An aspartate in a loop of the target, an ester cyclase from Actinomycetes, sits at the centre of a cluster of hydrogen bonds from the CDR2 loop of a 124-residue nanobody. Every structure and binding effect described here is computed, and none is measured.

The target sequence: MTSHSPAEVVRAINALRATGDFDAALRHIDPHSLDQGVASDRAQWRRKWEGILAGVPDFTVTTLHSIENGEWVANRYRITGTHTGDFFGQPPTGKRFEVMGMDMVRVVDGLLVEHWVVAEPF

The starting nanobody: QVQLQESGGGLVQPGGSLRLSCAASGFTFSDYVMSWVRQAPGEGREWVSGISGYGSRTDYADSVKGRFTIARDNVKNTLYLLMDSLKSDDTAVYYCAKYRGGGLRGGLLAIQSWGQGTQVTVSS

Modelled complex:
């Protein structure tokens, strides 16, 4: 895999997750990553994505703006979907949503090593 | 413009087999989860099977699991459904569907586009 900017790495992860081909997406994530300040691994990332899709099968992340500095990228997103299943313990509402989200991601040697996210509830 | 054209349907005896095809154009085929959805006479639409953009994940409705196989050819931009051990309950119009998001089992709201459908009739 060619080395890419932090923004390119995050876009690749998002695109490959959106095709449902999780192993390809995970190859852009370091096996020993930090997610919201907690040590994580590729199995935990997969479980997070599976949990999201269980509650929101049409989950879609659209990148609106990316700002890079060094190893870091900050992204602003529009997040859409329909809450039709259990979402990490929250019962379904049946409603379509559109909310804002932002993350900050550190990328080293073409791999996501650190991820911080804040998103509006739905 | 997105086009999805199903073919391969027909009349078959119980226990028989069919292969459905869906020719896709107007979009980057490998970027999307694709699915088969069916509608029996007088019934709502029922999700049958889904496949990830590069084919690494597949999933099936319990009613067809073990009898149907979903596949895709990203070079030919074609989605397939191999249907074995057909039963009268499999009689329906079968639609190829292009999904938004990475979920294989998305509801009707996840579907961006549908084909015209191909009729499968299993007569006893």
């Amino acid at each position: 895999m060619t080395s890419h900017s932090p923004a390119e790495v995050v876009r690749a992860i998002n695109a490959l997750r959106a095709t449902g081909d999780f192993d390809a997406a995970l190859r852009h994530i370091d096996p020993h990553s930090l997610d919201q300040g907690v040590a994580s691994d590729r199995a935990q990332w997969r479980r997070k994505w599976e949990g999201i899709l269980a509650g929101v099968p049409d989950f879609t992340v659209t990148t609106l703006h990316s700002i890079e500095n060094g190893e870091w990228v900050a992204n602003r997103y529009r997040i859409t979907g329909t809450h039709t299943g259990d979402f990490f313990g929250q019962p379904p509402t049946g409603k379509r949503f559109e909310v804002m989200g932002m993350d900050m991601v550190r990328v080293v040697d073409g791999l996501l090593v650190e991820h911080w996210v804040v998103a509006e509830p739905f | 413009q997105v086009q999805l054209q199903e073919s391969g349907g027909g009349l078959v005896q119980p226990g028989g087999s069919l292969r459905l095809s869906c020719a896709a154009s107007g979009f980057t085929f490998s970027d999307y989860v694709m699915s088969w959805v069916r509608q029996a006479p007088g019934e709502g639409r029922e999700w049958v099977s889904g496949i990830s953009g590069y084919g690494s994940r597949t999933d099936y409705a319990d009613s067809v699991k073990g009898r149907f196989t979903i596949a895709r050819d990203n070079v030919k931009n074609t989605l397939y459904l191999l249907m074995d051990s057909l039963k009268s309950d499999d009689t329906a119009v079968y639609y190829c569907a292009k999904y938004r998001g990475g979920g294989l089992r998305g509801g009707l709201l996840a579907i961006q586009s549908w084909g015209q459908g191909t009729q499968v009739t299993v007569s006893s």

That aspartate is the target's Asp21. The nanobody surrounds it with the stretch from Ser52 to Arg57, while CDR3 reaches the target's Thr82. Each mutation is made in the nanobody, and each mutant is compared with the template, meaning the best design so far.

## Y54S in CDR2

Tyr54 rests against the target's Leu16, Thr19 and Asp21, and its backbone hydrogen-bonds to Asp21. Is Y54S an upgrade over the template for binding? No, it is a predicted downgrade, and the mutant cannot be placed reliably on the target. Serine probably lacks the broad packing surface that the ring supplies.

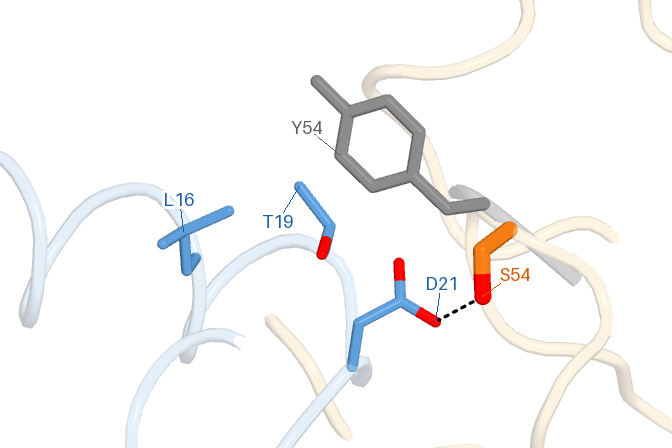
Y54S is shown with Leu16, Thr19 and Asp21, the old side chain in gray, the new one in orange and the target's residues in blue. In every panel, a dashed line is a polar contact in that particular model; only those that persist from model to model count as bonds in the text.

## G102K in CDR3

Gly102 grazes the target from Arg17 to Gly20, along with Leu53 and Pro57. Is G102K an improvement or a regression in predicted binding? A large regression. No dependable complex emerges, but a glycine with such close neighbours plausibly has no room for a long side chain.

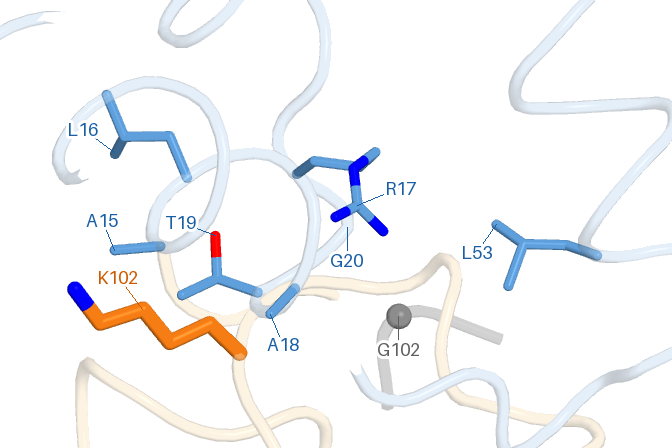
G102K is overlaid on the template's pose, near target residues Ala15 to Gly20 and Leu53.

## G101H in CDR3

Next door, Gly101 lightly contacts the target's Ala18, Asp58, Phe59 and Thr60. What happens to binding with G101H? It is predicted to fall sharply, and the binding geometry becomes uncertain. The ring may crowd the target, or the loop may need backbone angles that glycine adopts most easily.

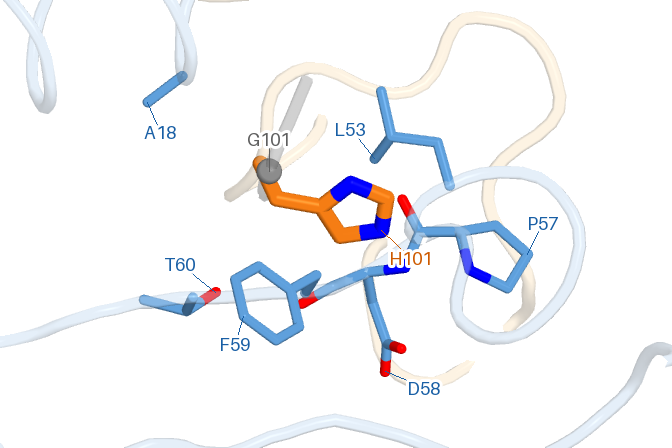
G101H is laid onto the template's pose, among target residues Ala18, Leu53 and Pro57 to Thr60.

## S56D in CDR2

Ser56 hydrogen-bonds to the target's Asp21 through both backbone and side chain. Does S56D leave binding unchanged? No, computed binding drops steeply, with no trustworthy placement. The likely reason is that a hydroxyl able to donate to Asp21 gives way to a carboxylate that repels it.

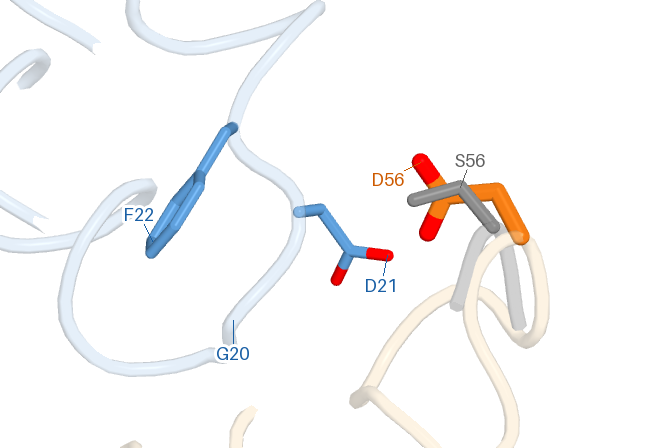
S56D appears on the template's pose beside the target's Gly20, Asp21 and Phe22.

## Y54E in CDR2

The template still has Tyr54 against the target's Leu16, Thr19 and Asp21. Would you call Y54E better, worse or a tie? Far worse, by prediction, and its contacts cannot be assigned. Glutamate gives up the ring just as serine does, and its negative charge near Asp21 may explain the heavier penalty.

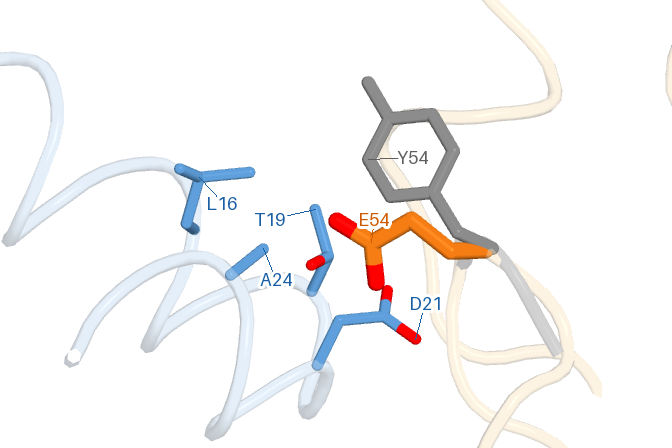
Y54E is superimposed on the template's pose, with the target's Leu16, Thr19, Asp21 and Ala24.

## G103H in CDR3

Gly103 just brushes the target's Leu53 and Pro57. Is G103H an upgrade? No, it is a severe downgrade in modelled binding, and the starting design remains the template. With no settled complex to inspect, we can only infer that this turn needs glycine's small size or flexibility.

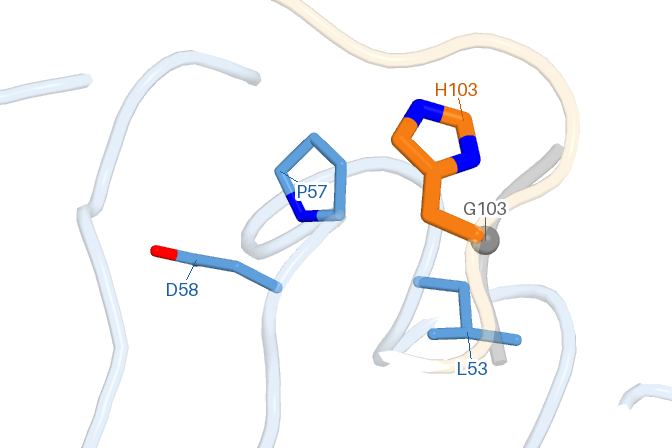
G103H is set on the template's pose next to the target's Leu53, Pro57 and Asp58.

## L109V in CDR3

Leu109 leans on the target's Thr82, in a strand. Does L109V bring an improvement or a regression? A large predicted improvement, and this mutant becomes the template. Valine keeps the Thr82 contact and also meets the target's Pro57 and Asp58. A shorter side chain can touch more, perhaps here by letting CDR3 settle closer.

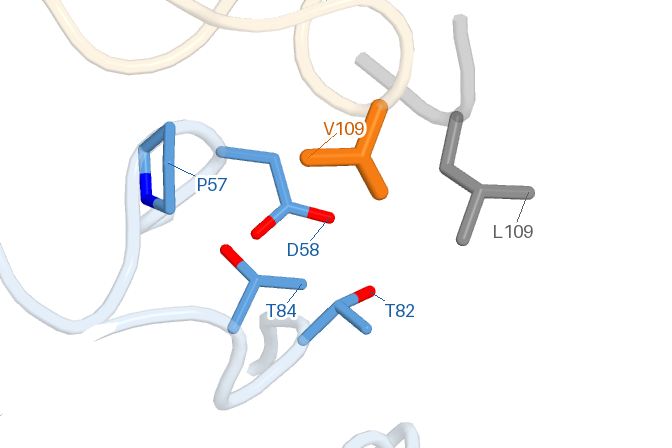
L109V is shown with the target's Pro57, Asp58, Thr82 and Thr84.

## G107H in CDR3

Gly107 has no lasting contact with the target. What does G107H do to binding? It likely stays about where it is, so the template keeps glycine. Histidine lies against the target's Pro57, and the nanobody's Gly101 gains a backbone hydrogen bond to the target's Arg17. Why these additions bring no clear benefit is not evident from the contacts.

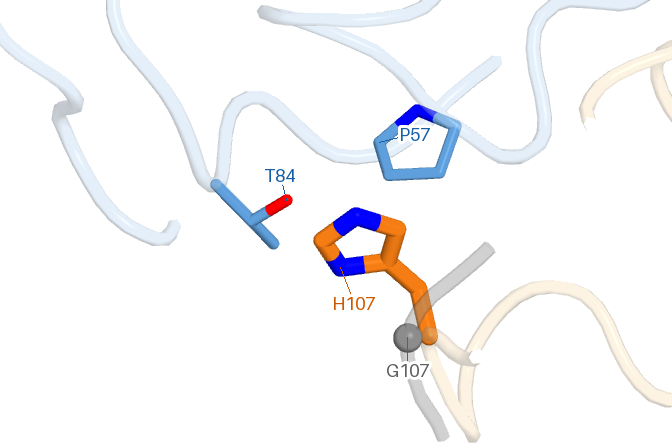
G107H is drawn beside the target's Pro57 and Thr84.

## R100K in CDR3

Arg100 presses against the target's Asp58 but also lies near a like charge, the target's Arg96. Does R100K leave binding unchanged? No, predicted binding goes up, and R100K joins L109V in the template. Lysine keeps the Asp58 contact without the close approach to Arg96, which suggests less repulsion.

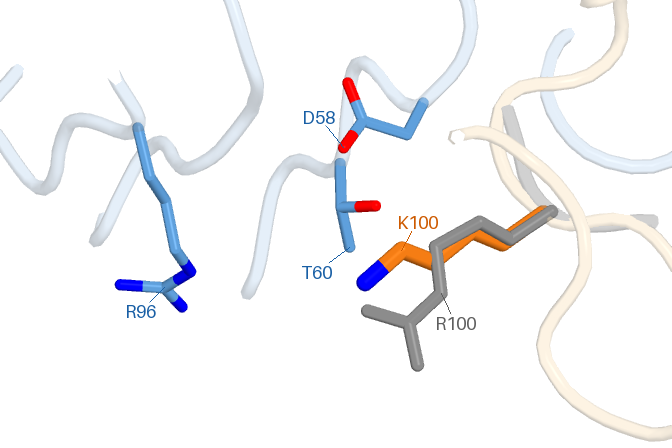
R100K is shown with the target's Asp58, Thr60 and Arg96.

## G55N in CDR2

In this template, Gly55 only skims the target's Asp21. Is G55N better, worse or a tie? Much worse in the prediction, with no convincing bound arrangement, so glycine stays. The loop curls closely around Asp21, and even a modest side chain may disturb that fit.

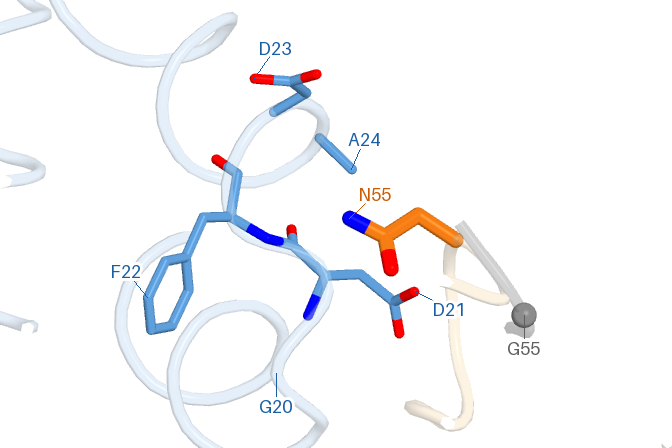
G55N is overlaid on the template's pose, alongside target residues Gly20 to Ala24.

## Y99R in CDR3

Tyr99 makes no consistent contact with the target. Is Y99R an upgrade for binding? Yes, it is a predicted upgrade, and it is carried forward with L109V and R100K. Arginine only grazes the target's Pro57, while the nanobody's Gly55 regains the backbone hydrogen bond to Asp21 seen in the starting design. The effect may be indirect, through loop shape or charge, but the contacts do not settle it.

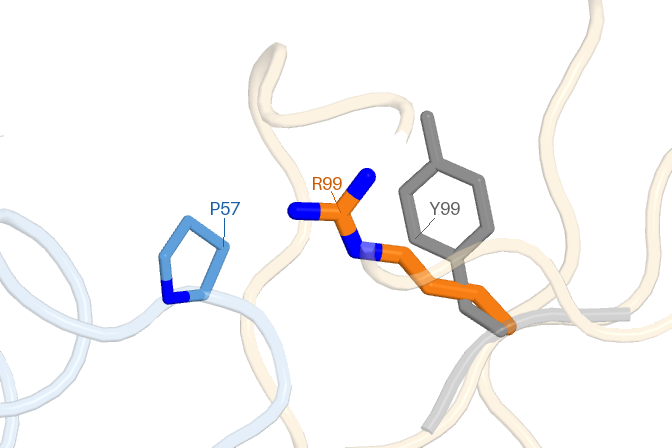
Y99R is drawn with the target's Pro57.

## G107H on the updated template

Gly107 now lightly touches the target's Pro57. In this setting, is G107H an improvement or a regression? Neither; it is predicted to perform on par and is not kept. Histidine rests on Pro57, but the nanobody's Ala110 loses its contact there, and Gly55 loses its bond to Asp21. Gains and losses may cancel, though the earlier tie suggests that this histidine simply adds little.

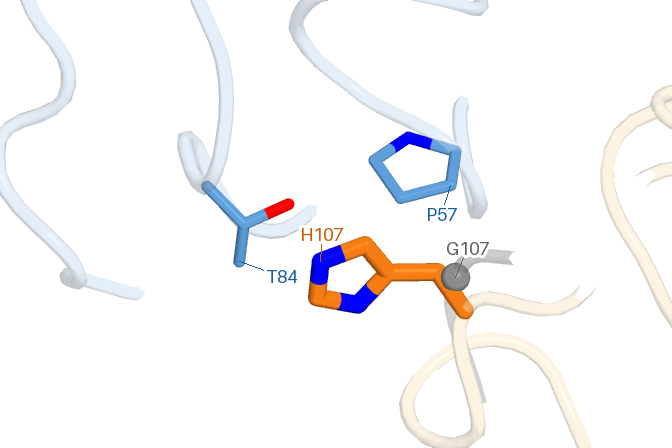
G107H is shown near target residues Pro57 and Thr84.

## G53D in CDR2

The backbone of Gly53 hydrogen-bonds to the target's Thr19 backbone and to Asp21. What happens to binding with G53D? It is expected to fall a long way, so the template stands. The mutant has no well-defined position on the target, plausibly because aspartate brings bulk to a close backbone pairing and negative charge toward Asp21.

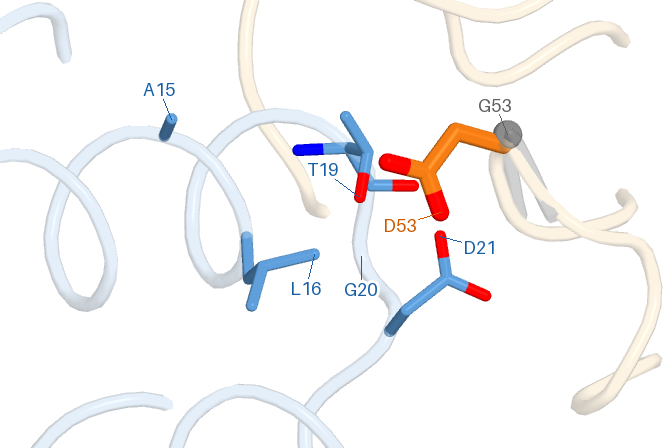
G53D is laid onto the template's pose, with the target's Leu16, Thr19, Gly20 and Asp21.

## G102F in CDR3

Gly102 now shares a backbone-to-backbone hydrogen bond with the target's Ala18. Does binding stay the same with G102F? No, computed binding falls heavily, no reliable complex is found, and glycine is retained. Charged lysine and hydrophobic phenylalanine both fare badly here, which points to limited space or backbone shape as the cause.

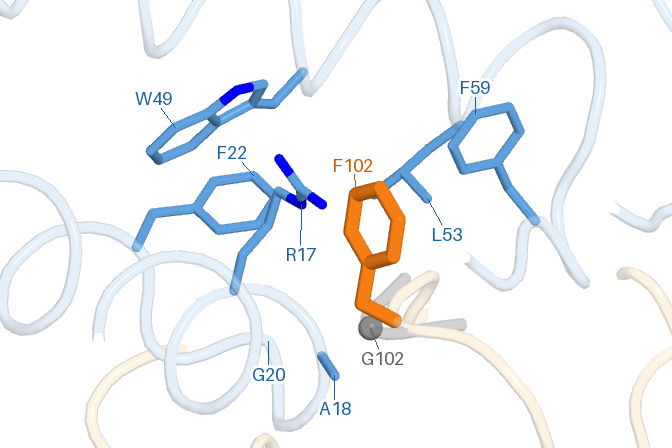
G102F is shown among target residues including Arg17, Ala18, Trp49, Leu53 and Phe59.

## R57E in CDR2

Arg57 hydrogen-bonds to the backbone of the target's Gly20 and lies against Phe22, close to the target's positively charged Arg46. Better, worse or a tie for R57E? Far worse in predicted binding, with the docking unresolved, so arginine stays. Glutamate cannot donate that hydrogen bond and offers Phe22 less surface, losses that probably outweigh any attraction to Arg46.

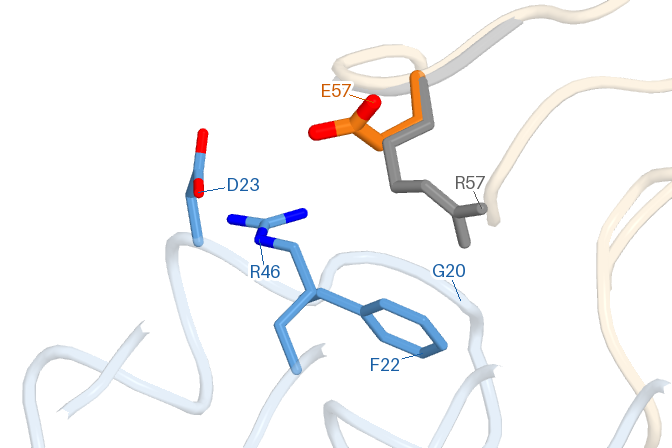
R57E appears on the template's pose, with the target's Gly20, Phe22, Asp23 and Arg46.

## What the target asks of a binder

The best design of the series is Y99R+R100K+L109V, predicted to bind far better than the start and modelled with a confident interface.

Its sequence: QVQLQESGGGLVQPGGSLRLSCAASGFTFSDYVMSWVRQAPGEGREWVSGISGYGSRTDYADSVKGRFTIARDNVKNTLYLLMDSLKSDDTAVYYCAKRKGGGLRGGLVAIQSWGQGTQVTVSS

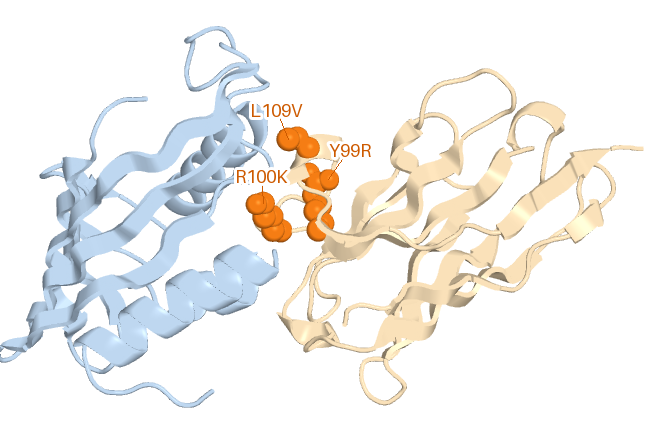
The whole final complex shows the target in pale blue and the nanobody in pale orange, with the side chains of Y99R+R100K+L109V as orange spheres.

The predictions favor a CDR2 that holds the target's Asp21 with the hydroxyls of Ser52 and Ser56 and the backbone of positions 53 to 56. They favor glycine at 53 and 55, tyrosine at 54 against the target's Leu16, and arginine at 57 to reach its Gly20 and Phe22.

In CDR3, they favor glycines at 101 to 103, with Gly101 and Gly102 hydrogen-bonding through their backbones to Arg17 and Ala18 of the target's helix. Compact hydrophobic side chains, Val109 and Ala110, suit the target's patch of Pro57, Asp58 and Thr82. Lysine is preferred to arginine at 100, beside the target's Asp58, and arginine to tyrosine at 99, for less clear reasons.

The predictions argue against acidic side chains at nanobody positions 53, 54, 56 and 57, and against added bulk at glycines 53, 55 and 101 to 103, where the backbone itself appears to need a close approach to the target.